Scientist: Which surface of the target does this minibinder cover?

Colleague: A patch of loops, strands and helices on a hemimethylated DNA-binding domain-containing protein from Tylenchina. All the structures and binding changes here are computed predictions, not observations.

Scientist: The target sequence, possibly a single domain, is: MFSINKFNNFTASNTPRDPRPPHIKFRVGDIVYHKLNKYRGVIIGWDTQANAPEFWLSKVRGSKKERDDTGPNYAVLIDTRFRAVPQLGYVMEKNIERVEETSKIYHPLVNKYFERYNPVDATYIPRPYLRQVYPND

The 70-residue starting binder is: MLSPDEIQELIRSSKDYKKLMKSKKKIDVKDDKAWKKLVKKFQKFMKKQDKKFAKDGVTEQILILLMLSP

Predicted complex (target, then binder):
Amino acid sequence: MFSINKFNNFTASNTPRDPRPPHIKFRVGDIVYHKLNKYRGVIIGWDTQANAPEFWLSKVRGSKKERDDTGPNYAVLIDTRFRAVPQLGYVMEKNIERVEETSKIYHPLVNKYFERYNPVDATYIPRPYLRQVYPND
Amino acid sequence: MLSPDEIQELIRSSKDYKKLMKSKKKIDVKDDKAWKKLVKKFQKFMKKQDKKFAKDGVTEQILILLMLSP
């Protein structure tokens, strides 16, 4: 059983993330907008602080001395209309906001993580295995 | 053992990848039907790459390379 989580520990857990920390603003299945990079996406997981591999953090955000790894970070399926190729964002909470426009997200991995889209709440409903990691989302 | 850059180059040089990129450029951003169709083609392409590289455990490295963005 292969998954993105097997080789990366960010937003992954073999145990439930319970209780949900009160300072985490967004939930798995929320549609968000990245204010700086100007794209929409759907959240598939969160960490209470930056937890991506060091080689990526160093390359993208700078050396440990120069960057701030504190605060919530989110894994996001980026709507493919906003990028040349399908991408997963790993984004700081301060850079994202809830969208007013809640149309569906176009990404080839949506059905891997989500069983359906709920138009009443404008959110994606996680599949059981993802709900096991985020039971209070 | 293929490096992440070598895997990315193999994927990007394929006929299927090039065809997908060409098709994507032509789609009107508001054309929901065309985007749904393109997403299905990407899903099939990703499954093909996943199967192609699965023996070596390289598939998840491809996903990291193709997917992580600030």

Colleague: That design has no reliable placement on the target. Each step makes substitutions in the best design so far, and they carry forward only if the variant is predicted to be better.

Scientist: Do Asp32Tyr, Phe42Val and Glu60Asp improve or worsen binding?

Colleague: They worsen predicted binding. Neither design docks convincingly, so contacts cannot explain why.

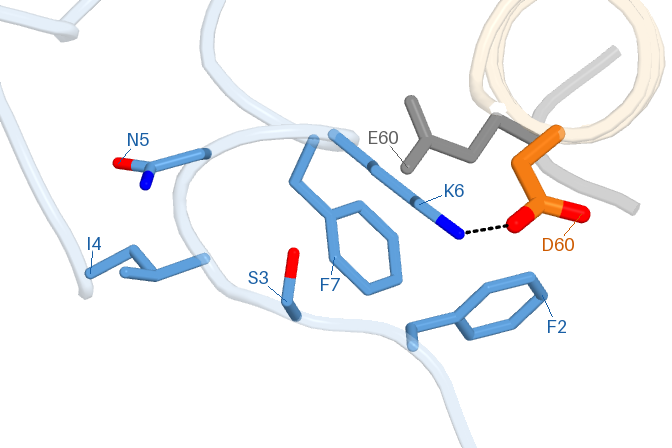
Glu60Asp, with the old side chain gray, the new one orange, and target residues including Phe2, Ile4 and Phe7 blue. Here and below, any dashes link polar atoms that lie close in one sampled model; only those that persist from model to model count as bonds in the text.

Scientist: With Trp35Gln and Gln61Met, does the binder hold on as well?

Colleague: Even better, in the prediction, so both stay. A defined pose appears, with Gln35 in the binder's third helix against target Arg81 and Tyr106, and Met61 in its fourth against target Ile4. Either could be responsible.

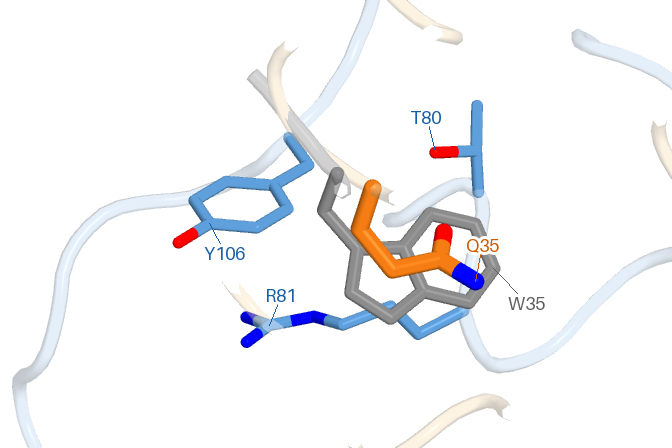
Trp35Gln, with target Thr80, Arg81 and Tyr106.

Scientist: Any benefit from Lys24His and Lys36Val?

Colleague: None, they are a predicted liability. Lys24, in the binder's second helix, hydrogen-bonds to the target backbone at Thr80 and Arg83; histidine bonds to Thr80 and Ala84 instead. Binder Val36 loses lysine's contact with target Tyr106, perhaps through shorter reach.

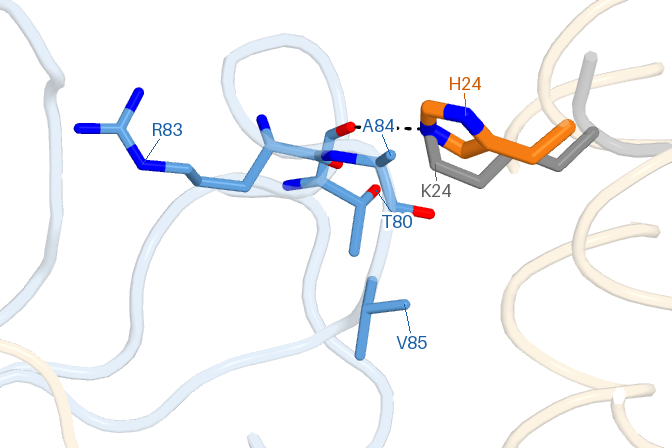
Lys24His, with target Thr80, Arg83 and Ala84.

Scientist: Do Met21Ile, Thr59Pro and Pro70Gln improve affinity?

Colleague: Yes, modelled affinity improves, and they are kept. Binder residue 21 still meets target Val85, Pro59 grazes target Lys112, and the terminal Gln70 adds a backbone hydrogen bond to target Asn37. The binder also shifts, trading other contacts, so the cause is unclear.

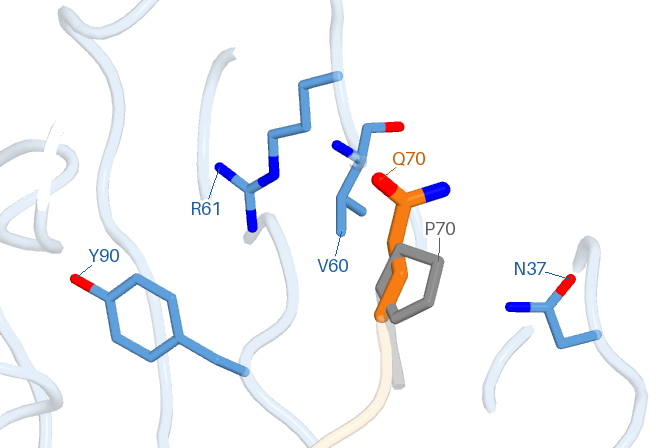
Pro70Gln, with target Asn37, Val60 and Tyr90.

Scientist: Against the best design so far, is the variant with Asp32Thr and Leu63Phe tighter or looser?

Colleague: Looser, as modelled. Binder residue 32 loses its hydrogen bond to target Tyr106. Binder Leu63 nestles against target Leu88 and Leu109, whereas phenylalanine finds no lasting contact, possibly because the ring fits poorly.

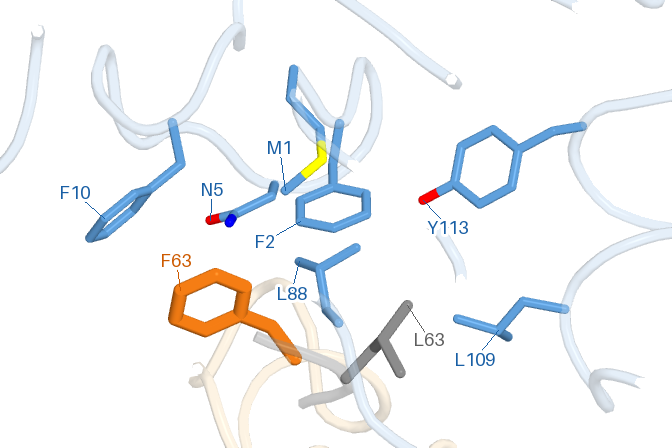
Leu63Phe, with target residues including Leu88 and Leu109.

Scientist: What do Gln43Ala, Met46Ile and Gln70Pro do to binding?

Colleague: They strengthen predicted binding and carry forward. Binder residues 43 and 46 still lie against target Pro108, with 46 also on target Leu109, while binder Val39 gains target His107. Restoring proline costs the terminal contacts, so the gain may come from compact side chains seating the third helix better.

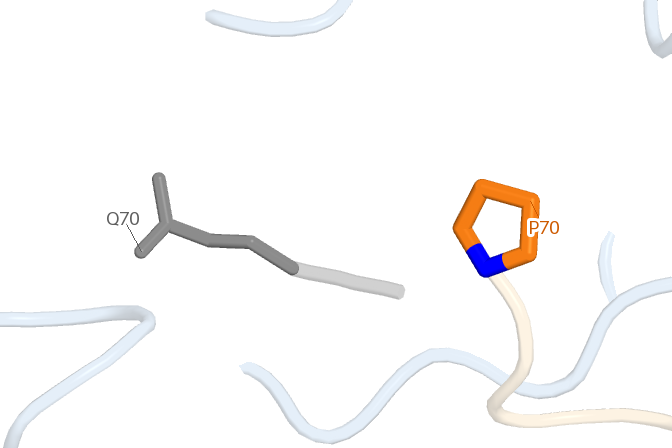
Gln70Pro, with the old binder laid onto the new pose and no target residue near enough to draw.

Scientist: Do Ile21Glu and Gln35Asp improve or worsen binding?

Colleague: They greatly worsen predicted binding, and no dependable pose remains. Binder Ile21 had covered target Val85, and Gln35 had met target Arg81 and Tyr106. Burying carboxylates there may cost too much in lost hydration.

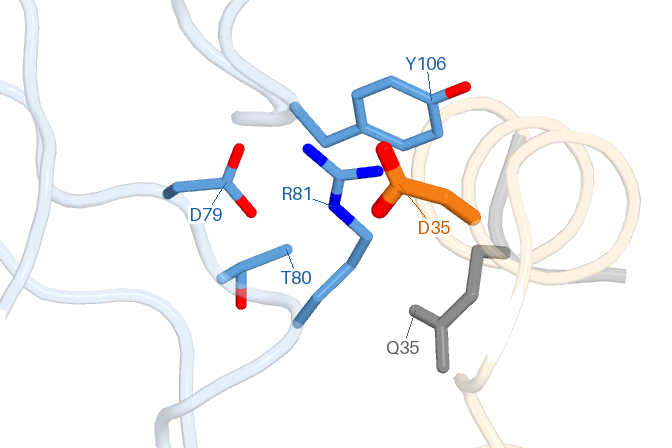
Gln35Asp laid onto the earlier pose, with target Asp79, Arg81 and Tyr106.

Scientist: Does the variant with Pro4Leu and Met61Gln hold on as well as before?

Colleague: Yes, it is expected to hold better, and both are kept. Leu4, in the binder's first helix, reaches target Phe55, where proline had no stable partner. Binder residue 61 trades contact with target Phe7 for a hydrogen bond to target Asn9. Binder Pro59 and Ile62 also gain target Ile4, so broader hydrophobic coverage may help.

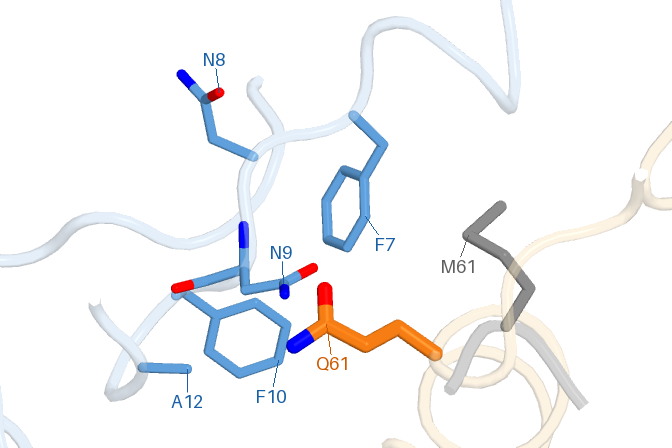
Met61Gln, with target Phe7, Asn9 and Phe10.

Scientist: Any binding benefit from Lys24Phe and Leu68Met?

Colleague: No, a large predicted liability. Binder Phe24 touches target Thr80 and Pro86, but its ring cannot donate lysine's hydrogen bonds. In the binder's tail, Met68 keeps target Phe10 and Trp56 but loses target Leu88.

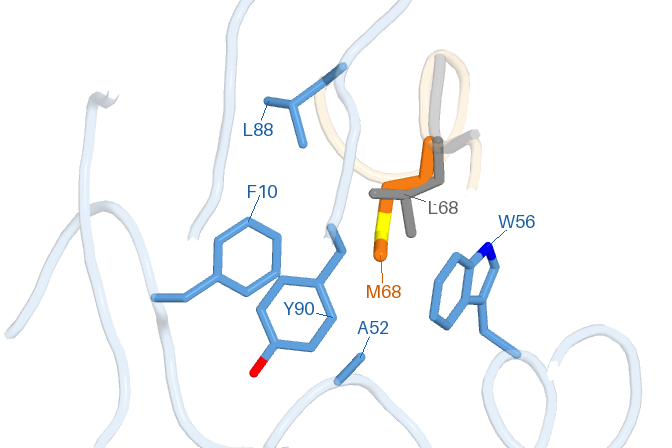
Leu68Met, with target Phe10, Trp56 and Leu88.

Scientist: Does affinity improve with Asp32Ser, Phe42Met and Leu68Tyr?

Colleague: No, computed affinity drops sharply, and the binder sits differently. Its Ser32 loses target Tyr106, and its Met42 exchanges target Pro108 for Val85. Its Tyr68 leaves the target's Phe10, Trp56 and Leu88 for Val85 and Gln87, suggesting that leucine's site suits a bulky polar ring poorly.

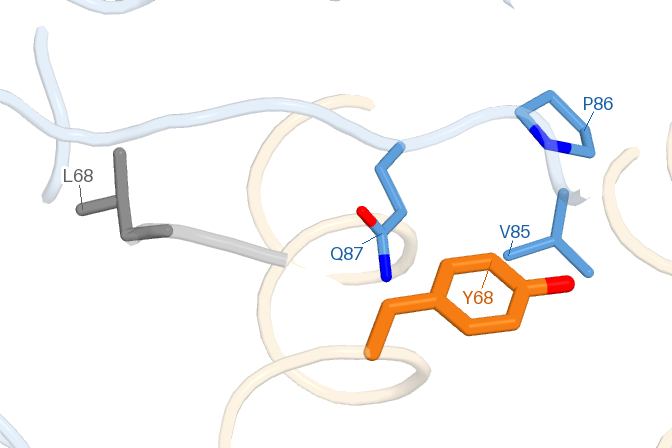
Leu68Tyr, with the old binder laid onto the new pose, beside target Val85, Pro86 and Gln87.

Scientist: Do Lys24Leu, Gln61Asn and Leu65Val make a tighter or looser binder?

Colleague: Looser, by prediction, with a shifted pose. Binder Leu24 cannot hydrogen-bond as lysine does, Asn61 loses the bond to target Asn9, and Val65 gives up target Phe7, Phe10 and Pro53. The latter two substitutions each remove a carbon, so reach may matter.

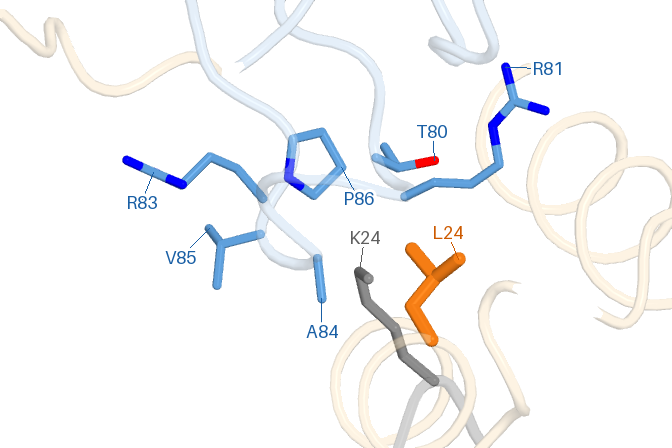
Lys24Leu, with target Thr80, Arg83, Ala84 and Pro86.

Scientist: What do Lys36Leu and Glu60Leu do?

Colleague: They weaken modelled binding. Binder Leu36 only brushes target Tyr106, and Leu60 cannot replace glutamate's salt bridge to target Lys112. A new bridge from binder Asp32 to target Arg81 apparently fails to compensate.

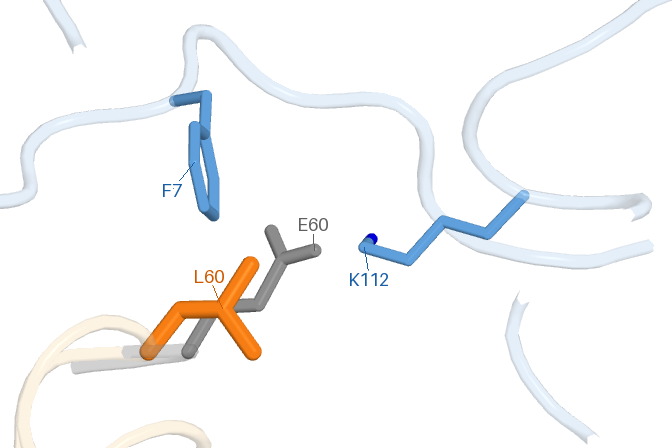
Glu60Leu, with target Phe7 and Lys112.

Scientist: Is binding better or worse with Tyr17Arg, Ile21Ser and Glu60Ser?

Colleague: Far worse in the prediction, with no trustworthy placement. Binder Ile21 had rested on target Val85, which binder Tyr17 skimmed, and Glu60 had paired with target Lys112. Removing both nonpolar cover and a charge pair plausibly unseats the binder.

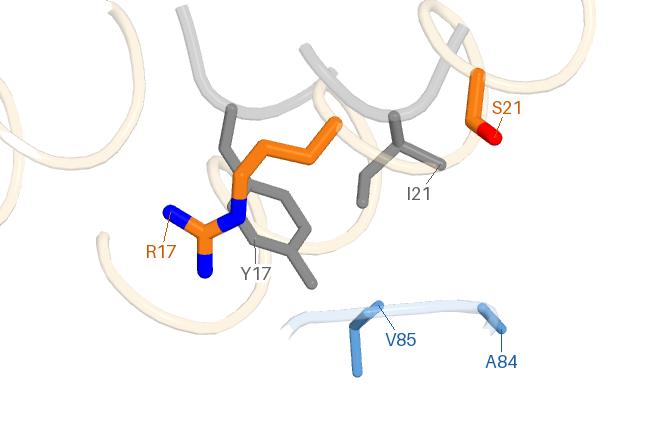
Ile21Ser and Tyr17Arg laid onto the earlier pose, with target Ala84 and Val85.

Scientist: With Lys36Glu and Asp56Met, does it still hold on as well?

Colleague: Better, as computed, and both stay. Binder residue 36 trades contact with target Tyr106 for a salt bridge to target Lys104. Binder residue 56 has no lasting contact before or after, so the charge reversal is the likelier cause, though it isn't isolated.

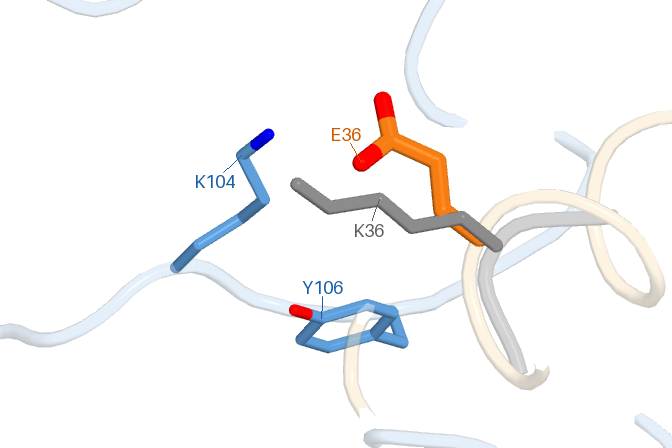
Lys36Glu, with target Lys104 and Tyr106.

Scientist: Any benefit from Leu4Val, Gln61Phe and Leu68Lys?

Colleague: None, the predicted penalty is large. Binder Val4 loses target Phe55, and Phe61 loses target Phe7 and Asn9. Binder Lys68 abandons the target's Phe10, Trp56, Leu88 and Tyr90 for Gln87, probably because a charge is unwelcome in that hydrophobic site. The pose moves, breaking the backbone hydrogen bond between binder Met67 and target Leu88.

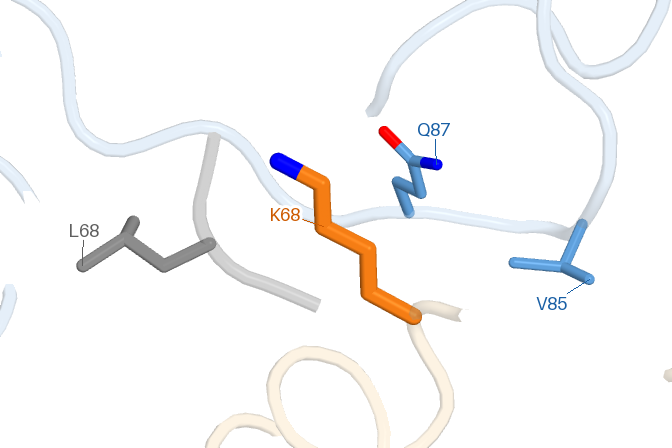
Leu68Lys, with the old binder laid onto the new pose, beside target Val85 and Gln87.

Scientist: Do Val29Leu and Met67Ile raise affinity?

Colleague: No, predicted affinity falls steeply. Binder loop residue 29 loses target Phe82. Binder Ile67 keeps its backbone bond but exchanges target Leu109 for Val85. Elsewhere, the bridge to target Lys112 and contacts with target Phe55 and Phe7 are lost while others form. Altered branching may disturb the fit widely.

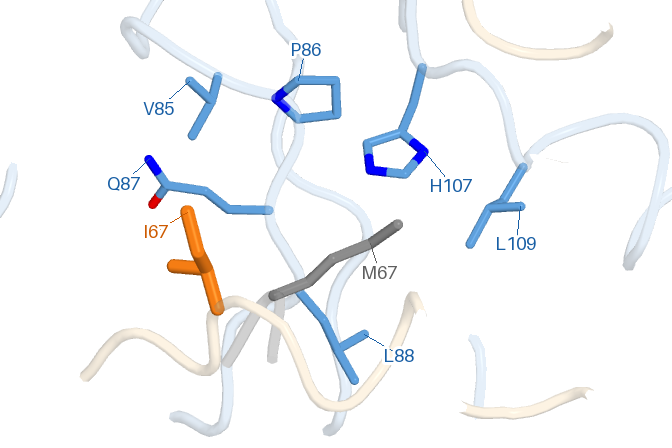
Met67Ile, with target Val85, Gln87, Leu88 and Leu109.

Scientist: Which design is best overall?

Colleague: The one carrying Pro4Leu, Met21Ile, Trp35Gln, Lys36Glu, Gln43Ala, Met46Ile, Asp56Met and Thr59Pro, with residues 61 and 70 back at their starting identities. It is predicted to bind far better than the start, with a confidently modelled interface: MLSLDEIQELIRSSKDYKKLIKSKKKIDVKDDKAQEKLVKKFAKFIKKQDKKFAKMGVPEQILILLMLSP

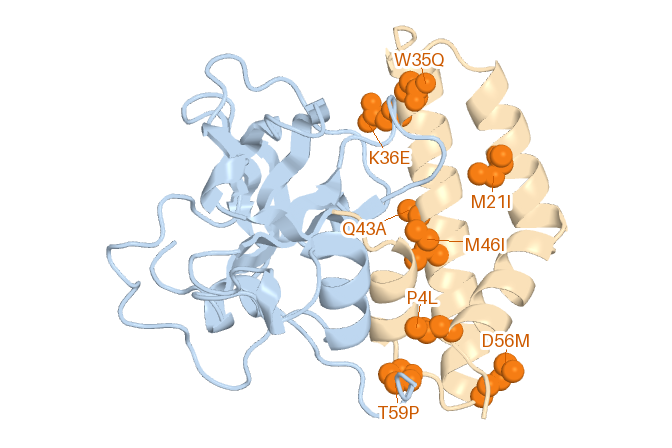
The final complex, with the target pale blue, the binder pale orange and side chains that differ from the start as orange spheres.

Scientist: What does this target want from a binder?

Colleague: The substitutions come in groups, so individual preferences are inferences. The predictions favor leucines over the target's aromatic patch: binder Leu68 against target Phe10, Trp56, Leu88 and Tyr90, binder Leu65 against target Phe7, Pro53 and Phe55, and binder Leu4 against target Phe2 and Phe55. Alongside, binder Met67 and Ser69 pair their backbones with the target strand around Leu88, and binder Phe42, Ala43 and Ile46 give target Pro108 nonpolar cover.

They also favor specific polar partners: binder Lys24 donating hydrogen bonds to the target backbone at Thr80 and Arg83, neutral Gln35 beside target Tyr106, and acidic binder residues 32, 36 and 60 facing target Arg81, Lys104 and Lys112, respectively.

They disfavor variants that replace the binder's Lys24 or Leu68, shorten its interface leucines, put polar residues at its position 21, or remove its acids at 32 and 60. Even conservative substitutions at binder Val29 and Met67, made together, carry a large predicted cost, so shape appears to matter as well as hydrophobicity.